Antibody Fv variants against a guinea pig lipocalin

The target is the neutrophil gelatinase-associated lipocalin-like protein of Cavia porcellus.

Target sequence: MTLDLLFLNLTLLGAVKPQEQVFNITVLPTFPPINPVPLQPKFQYDKFQGKWYTIAMADSRIRNGKQKGLNMQSVTYMLIQNYNYVVITTMLRGQGCDHWTRVFFPAHLPGDFIQETISASHRAIQRFSMRVADTDYDQFAVMAFTQVFKDRVLFYLTLYGRTKELSPRLKKYFIRYAKYAGLTEDNVVFHTRIEKCISD

Starting Fv, numbered sequentially along each chain: VH: QVQLVESGGGLVQPGGSLRLSCAASGFTFSNYAMSWVRQAPGKGLEWVSAIFINPSDIYYADSVKGRFTISRDNSKNTLYLQMNSLRAEDTAVYYCAREIFRGGTPNILDVWGQGTLVTVSS VL: QSALTQPASVSGSPGQSITISCTGTSSDVGKDYPVSWYQQHPGKAPKLMIYGNSNRASGVSNRFSGSKSGNTASLTISGLQAGDEADYYCSSETDTTDIGVFGTGTKVEIK

Backbone model:
């Protein structure tokens, strides 16, 4: 199993649980702005709230789009003070359900968010950035994520659905969006639909 | 200001060749898909070709496939259309346009150049 | 290959409302593919007016509105002004192309 496949599995779960780590700021790499995809215009924080299902993702480390991805997850957004989101990810893990709660802080532009992580271990994620790139709030969202490690930056897209199945048109749209963003059709995988853990 | 400027049009005989250029400014050219759209005199719009951020990801209309070649040079912020084996029905104003994806809608042409005229006649 | 069908012309008086139709099939407009609208003045390049059936492009007056029902999309221009005299094209994705197709175009005349 290659290192790329191991990282891909960790990334496809929506985030690597961070470990606390002390970084010397002078050794942090300089990162470009979050990816070339645009922000959702006039982002509406209140309308984005609630449950979303992970329908698909696009990532340059996926080598064969025919391969099934990880199980579908649910991601619930709850708006709290100062336009912060409490974000609860629910996933099937082994024989049980796992829940991971995070707080995303708004960045400078509406629709951009940051989760900063301090970890004491090597190679932990230093920063997790989230952009709402395109959404109609009641059917779909295209999300752009950037994971900052000590020595690299990883970028991927996720298609959210308000329901566990989106129309063929919206699935085609996401594939086209991934190509628009510089990925290939083979970089796209659709998650396996499940009912356990995420339906409630 | 975001701007697209086409050049390279002119009069050419059937079977001839032309290369069109589209100079882009005011935006990060390499971050956008680009298209060529043509309009024959007194006629409607026809989508001719598109090239995406990955330059190997290319579309051609059936009417031009095998005769036209789209390309881009991101270091020069320039889009090209090489037109070979030209026919009278290729006579048109050729526009370059920038493509965006928004609101679940692909293939939105949000910025257009002013066009360059190609005339194919004996 | 087939273009979306639009009336060749529509006319109206200053201050009135007009509607331009764009008729496709169940393989394009009727299959939930979104429709965009472009305005083109004589001798000028087209300008994006509406995308996603009803979203106005930046800087476009709220006098322009779009809608879609079944196989037909519509562009409505209210409070018709002399500057609205132009050709209007719809576009939509189809099952058979990776890019959009344009409608046949409609000339709007002020009388």
């Amino acid at each position: 199993m290659t290192l790329d496949l191991l990282f891909l599995n960790l990334t496809l779960l929506g985030a690597v649980k961070p470990q606390e780590q002390v970084f010397n700021i002078t050794v942090l790499p300089t990162f470009p702005p979050i990816n070339p995809v645009p922000l959702q215009p006039k982002f509406q924080y209140d309308k984005f709230q609630g449950k979303w299902y992970t329908i698909a993702m696009a990532d340059s480390r996926i080598r064969n789009g025919k391969q099934k991805g990880l199980n579908m997850q649910s991601v619930t957004y709850m708006l709290i003070q100062n336009y912060n989101y409490v974000v609860i990810t629910t996933m099937l893990r082994g024989q049980g359900c796992d829940h991971w709660t995070r707080v995303f802080f708004p960045a400078h532009l509406p629709g951009d968010f940051i989760q900063e992580t301090i970890s004491a271990s090597h190679r932990a994620i230093q920063r997790f950035s989230m952009r709402v790139a395109d959404t109609d709030y009641d059917q779909f969202a295209v999300m752009a994520f950037t994971q900052v490690f000590k020595d690299r930056v990883l970028f991927y897209l996720t298609l959210y659905g308000r329901t566990k199945e989106l129309s063929p048109r919206l699935k085609k749209y996401f594939i086209r969006y991934a190509k628009y963003a510089g990925l290939t059709e083979d970089n796209v995988v659709f998650h396996t639909r499940i009912e356990k853990c995420i339906s409630d | 200001q975001v701007q697209l400027v086409e050049s390279g049009g002119g009069l050419v005989q059937p079977g001839g060749s032309l290369r069109l250029s589209c100079a882009a400014s005011g935006f990060t050219f390499s971050n956008y898909a680009m298209s060529w759209v043509r309009q024959a005199p007194g006629k409607g719009l026809e989508w001719v070709s598109a090239i995406f951020i990955n330059p190997s990801d290319i579309y051609y209309a059936d009417s031009v496939k095998g005769r036209f070649t789209i390309s881009r040079d991101n270091s020069k912020n320039t889009l090209y259309l090489q037109m070979n084996s030209l026919r009278a029905e290729d006579t048109a104003v050729y526009y370059c346009a920038r493509e965006i994806f928004r609101g679940g809608t692909p293939n939105i042409l949000d910025v257009w150049g002013q066009g360059t005229l190609v005339t194919v006649s004996s | 290959q087939s273009a979306l069908t639009q009336p060749a012309s529509v006319s109206g008086s200053p201050g009135q409302s007009i509607t331009i139709s764009c008729t496709g099939t169940s393989s394009d407009v009727g299959k939930d593919y979104p429709v965009s609208w472009y305005q083109q003045h004589p001798g000028k390049a087209p300008k994006l007016m509406i995308y996603g059936n009803s979203n106005r492009a930046s800087g476009v007056s709220n006098r322009f509105s779009g809608s879609k029902s079944g196989n037909t999309a519509s562009l409505t221009i209210s409070g018709l002004q002399a500057g609205d005299e132009a050709d209007y094209y719809c576009s939509s994705e189809t099952d058979t192309t990776d890019i959009g197709v344009f409608g046949t175009g409609t000339k709007v005349e002020i009388k």

All structures and changes in binding described here come from computation, and none from measurement.

The first variant, H:F101I in heavy-chain CDR-H3, scores about level with the starting design. Isoleucine lies against the same target residues as phenylalanine: Y173, R176, Y177 and Y180 (target residues carry no prefix). Nearby, H:F52 meets K179, and H:E99 and H:N107 gain hydrogen bonds to Y180. This helical patch apparently accepts a branched hydrophobic side chain as well as a ring. The starting design remains the current lead.

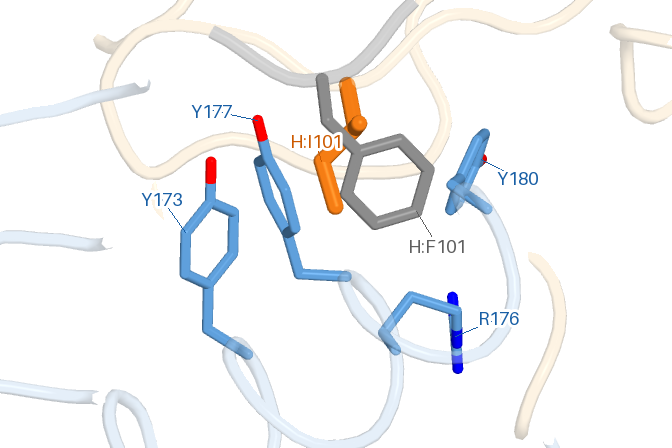
H:F101I beside Y173, R176, Y177 and Y180, with the old side chain gray, the new one orange and target residues blue. Each close-up shows one of several predicted models, with close polar atoms joined by dashes; some don't hold up in repeat predictions, and the text doesn't count them.

Pairing H:F101Y with the light-chain swap L:D98P increases predicted affinity. Tyrosine keeps the contacts of phenylalanine, while proline gives up a backbone hydrogen bond to R176 and only grazes it. H:Y32 now meets P38, H:E99 gains a backbone hydrogen bond to Y180, and L:Y33 hydrogen-bonds to K172, although the salt bridge from H:D57 to K179 is lost. A more polar ring or a stiffer CDR-L3 could help seat the loops, but their effects cannot be separated. Both swaps enter the current lead.

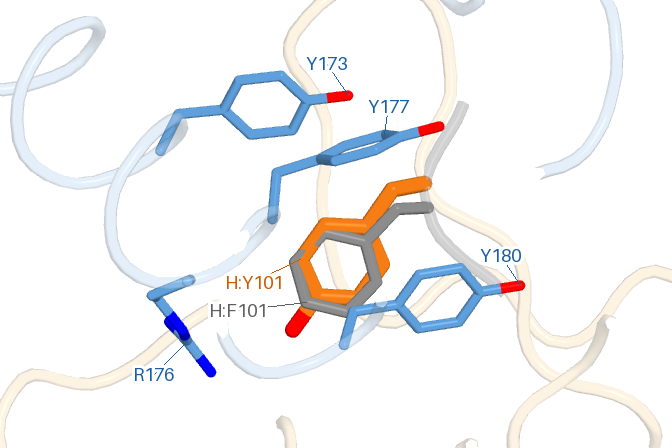
H:F101Y with target residues Y173, R176, Y177 and Y180.

H:I108V scores below the current lead and is dropped. Neither side chain at this CDR-H3 position touches the target consistently. Elsewhere, H:P106 gains contact with R176 and H:I53 loses contact with A181. The cost seems indirect, perhaps because the smaller valine supports the loop less well.

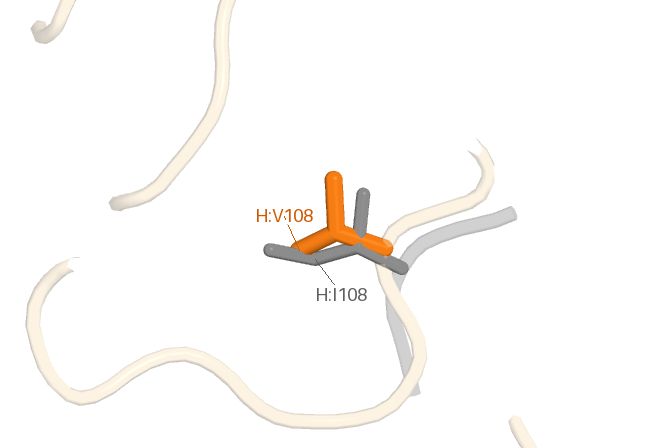
H:I108V, with no target residue near enough to be drawn.

Together, H:E99L and H:P106L are expected to reduce affinity sharply, and neither is kept. In the current lead, H:E99 makes a backbone hydrogen bond to Y180 and H:P106 rests on Y173. The variant cannot be placed reliably on the target, so its contacts are unknown. Removing both a charge and a rigid proline may alter the shape of CDR-H3.

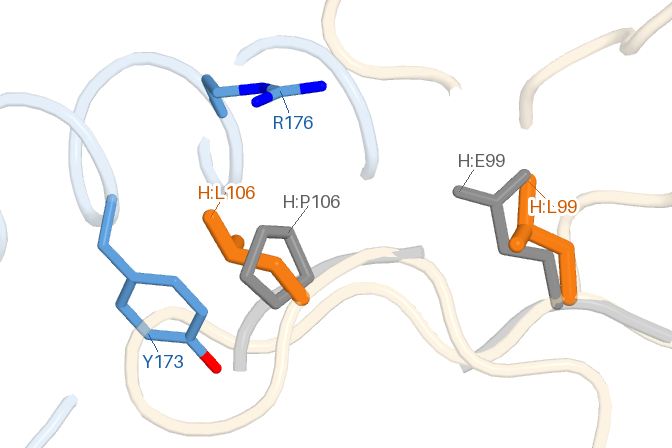
H:P106L and H:E99L overlaid on the earlier design's pose, with target residues Y173 and R176.

The variant carrying H:I100L and L:D32R scores far below the current lead and is set aside. H:I100 only brushes Y180, whereas L:D32 in CDR-L1 holds R169 through a salt bridge, packing and a backbone hydrogen bond. No dependable binding geometry emerges after the swaps. Repulsion between the new arginine and R169 is a plausible cause, though the leucine may contribute.

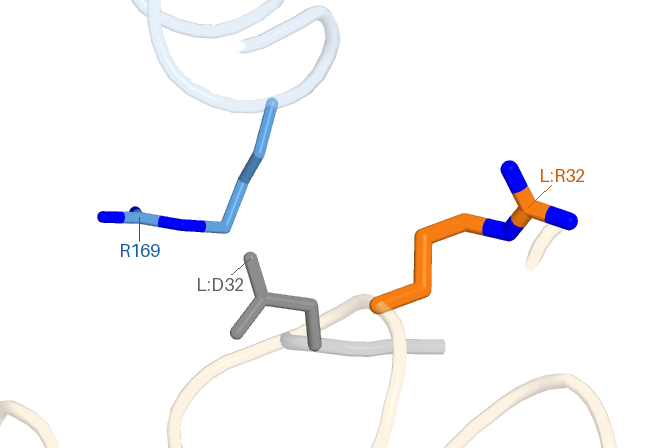
L:D32R overlaid on the earlier design's pose, beside target residue R169.

With H:Y32W in CDR-H1, predicted affinity decreases steeply. Tyrosine lies against P38, but tryptophan contacts Y180 instead. H:D57 regains its salt bridge to K179, while the hydrogen bonds from H:E99 to Y180 and from L:Y33 to K172 disappear, as does the packing of L:E93 against R176. The larger ring seems to unsettle both chains' contacts, and tyrosine stays.

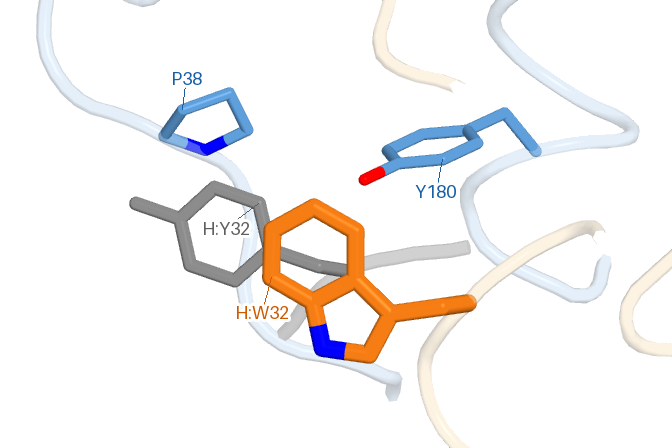
H:Y32W with target residues P38 and Y180.

H:I53R in CDR-H2 is expected to enhance affinity. Isoleucine sits against Y180 and A181, and its backbone hydrogen-bonds to that of Y180. Arginine gives up the Y180 contacts, keeps A181 and donates a hydrogen bond to the backbone of N35. The salt bridge from H:D57 to K179 also returns, and L:T94 gains a backbone hydrogen bond to K172. Arginine probably suits this site because its long stem can pack while its polar tip reaches the neighboring target loop. The swap joins the current lead.

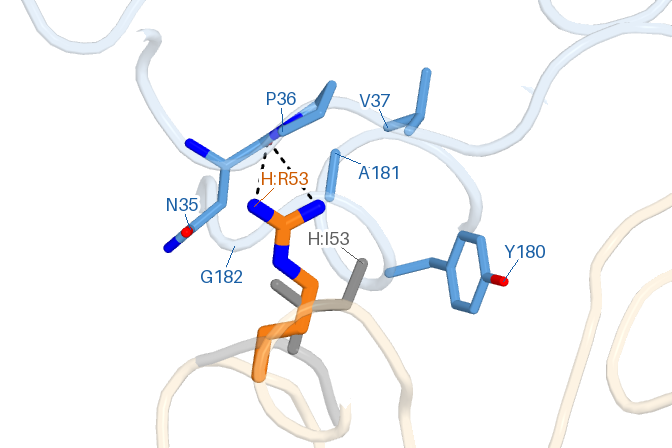
H:I53R with target residues N35, P36, V37, Y180, A181 and G182.

Combining H:R53Y with H:G103D brings a large decrease in predicted affinity, so both are discarded. Beforehand, H:R53 engages N35 and A181, and H:G103 makes a backbone hydrogen bond to D134. The variant's placement is too uncertain to assign contacts. Tyrosine may fail to reproduce the arginine's bond, and aspartate may repel D134 or strain a turn that needs glycine.

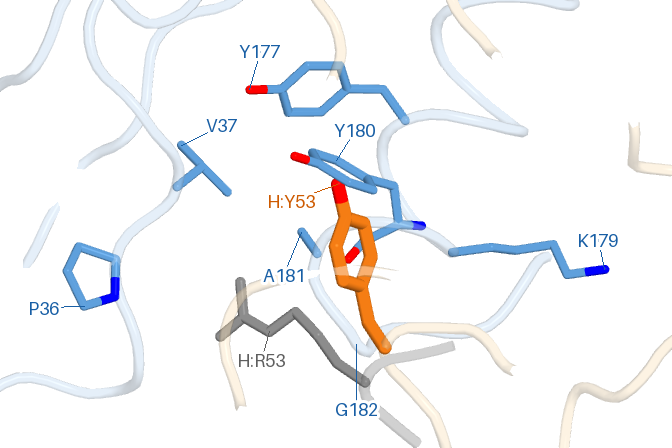
H:R53Y overlaid on the earlier design's pose, with target residues P36, V37, Y177, K179, Y180, A181 and G182.

L:T94V in CDR-L3 leaves predicted affinity essentially unchanged. The position's backbone hydrogen bond moves from K172 to R176, and H:D57 loses its salt bridge to K179. Valine resembles threonine in shape, which may be enough where contact runs through the main chain. The current lead keeps threonine.

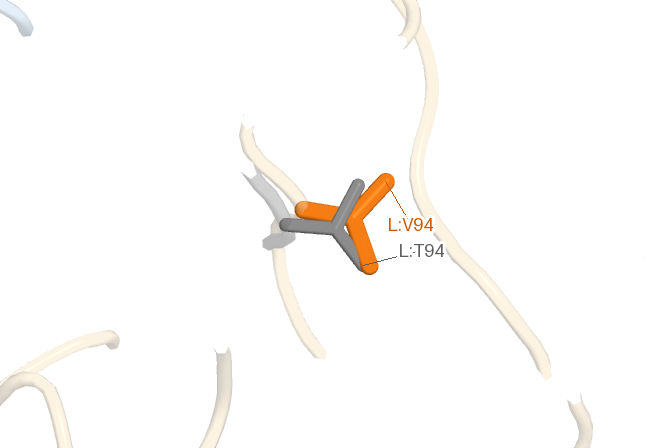
L:T94V, with no target residue within drawing range.

H:F52Y with L:N53D scores on a par with the current lead and is not adopted. In CDR-H2, tyrosine settles against K179 and Y180, which phenylalanine only skims. Neither L:N53 nor its replacement in CDR-L2 makes lasting target contact, and L:T94 loses its bond to K172. The closer packing comes with no evident net benefit.

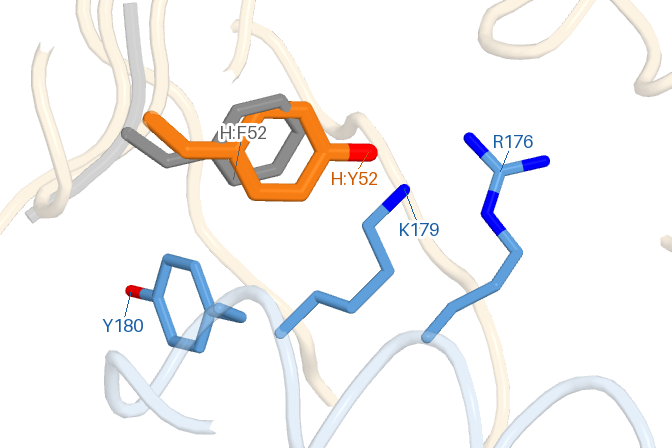
H:F52Y with target residues R176, K179 and Y180.

Predicted affinity holds about steady with L:Y33F. Phenylalanine preserves this CDR-L1 ring's contact with R169 but lacks the hydroxyl that bonds to K172. That bond therefore appears dispensable, possibly because acidic CDR-L3 residues also engage the lysine. The current lead is unchanged.

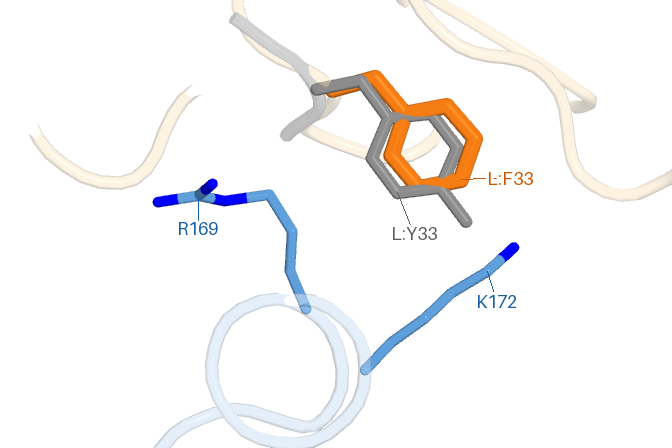
L:Y33F with target residues R169 and K172.

The swaps L:D32S and L:T97V are together expected to reduce affinity and are not carried forward. Serine makes only marginal contact with R169, losing the aspartate's salt bridge and backbone hydrogen bond, and valine loses the threonine's faint contact with R176. L:Y33 also comes away from R169, and L:T94 no longer bonds to K172. As with L:D32R, the result suggests that R169 favors an acidic partner, although neither variant changes that position alone.

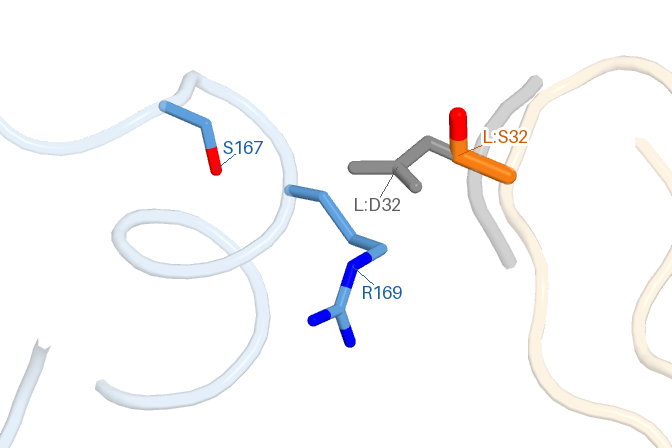
L:D32S with target residues S167 and R169.

H:Y32R with L:P34R scores far below the current lead, and neither is retained. The heavy-chain arginine loses the tyrosine's contact with P38 and finds no stable target partner. The light-chain arginine forms a salt bridge with D134 in place of the proline's packing against R169. The Fv shifts on the target, making new contacts with Y173, R176 and the Y180 backbone, but H:A33 and H:E99 lose hold of Y180, and H:R53 of A181. The new salt bridge apparently cannot offset this rearrangement.

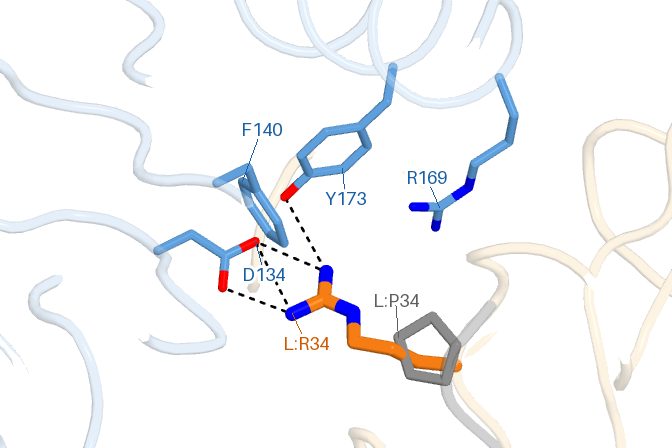
L:P34R with target residues D134, F140, R169 and Y173, with the old binder overlaid on the new pose.

H:F52Y paired with L:D28E makes no appreciable difference to predicted affinity, and the current lead stands. Tyrosine lies against K179, replacing the phenylalanine's glancing contacts, and H:R53 picks up P36. Neither L:D28 nor the glutamate engages the target consistently. Both variants containing H:F52Y thus suggest that its hydroxyl is tolerated but adds little.

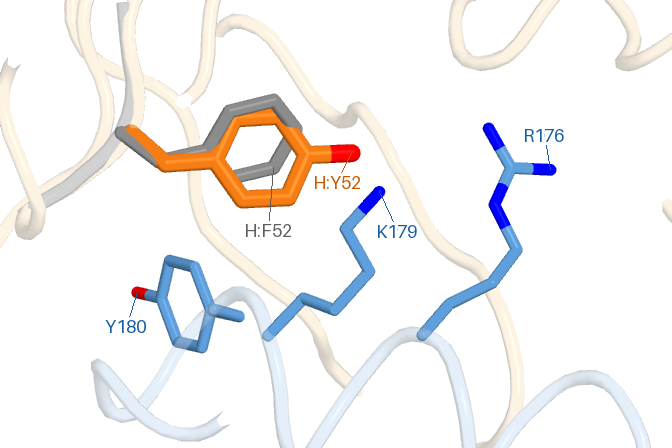
H:F52Y beside target residues R176, K179 and Y180.

The best design overall carries H:I53R, H:F101Y and L:D98P. It scores far above the starting design, and its interface is predicted with confidence.

Final sequence: VH: QVQLVESGGGLVQPGGSLRLSCAASGFTFSNYAMSWVRQAPGKGLEWVSAIFRNPSDIYYADSVKGRFTISRDNSKNTLYLQMNSLRAEDTAVYYCAREIYRGGTPNILDVWGQGTLVTVSS VL: QSALTQPASVSGSPGQSITISCTGTSSDVGKDYPVSWYQQHPGKAPKLMIYGNSNRASGVSNRFSGSKSGNTASLTISGLQAGDEADYYCSSETDTTPIGVFGTGTKVEIK

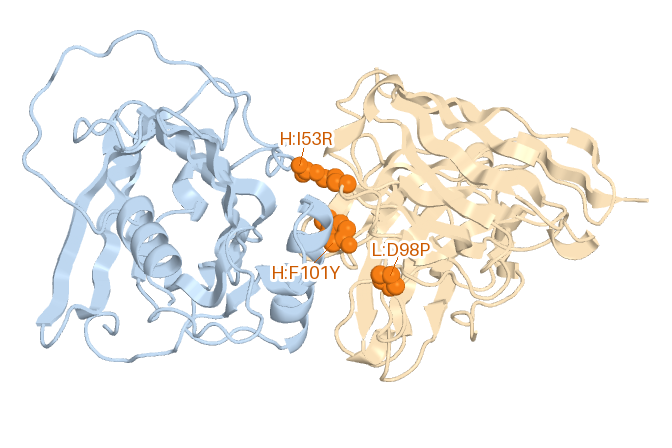
The final complex, with the target pale blue, the binder pale orange and side chains that differ from the start as orange spheres.

The predictions favor a binder that covers the target's helical patch of Y173, R176, Y177 and Y180 with largely hydrophobic side chains. H:Y101 lies at its center, flanked by H:P106 and H:A33. Phenylalanine and isoleucine score alike there, and tyrosine's gain is seen only alongside L:D98P. The target loop from N35 to P41 appears to suit a long hydrogen-bond donor at H:R53 and a single aromatic ring at H:Y32, with H:R102 against P41. The small H:G103 and H:G104 bring the CDR-H3 backbone up to D134.

Around this core, the models favor acidic partners for the target's basic residues: L:D32 for R169, L:E93 for K172 and R176, and L:D95 for K172. L:Y33 and L:P34 add packing against R169. The L:Y33 hydroxyl and the bridge from H:D57 to K179 seem optional.

The predictions argue against enlarging H:Y32 to tryptophan or shortening H:I108 to valine. On the less certain evidence of paired swaps, they also disfavor removing the acid at L:D32, placing arginine at H:Y32 and L:P34, and replacing H:R53, H:E99, H:G103 or H:P106.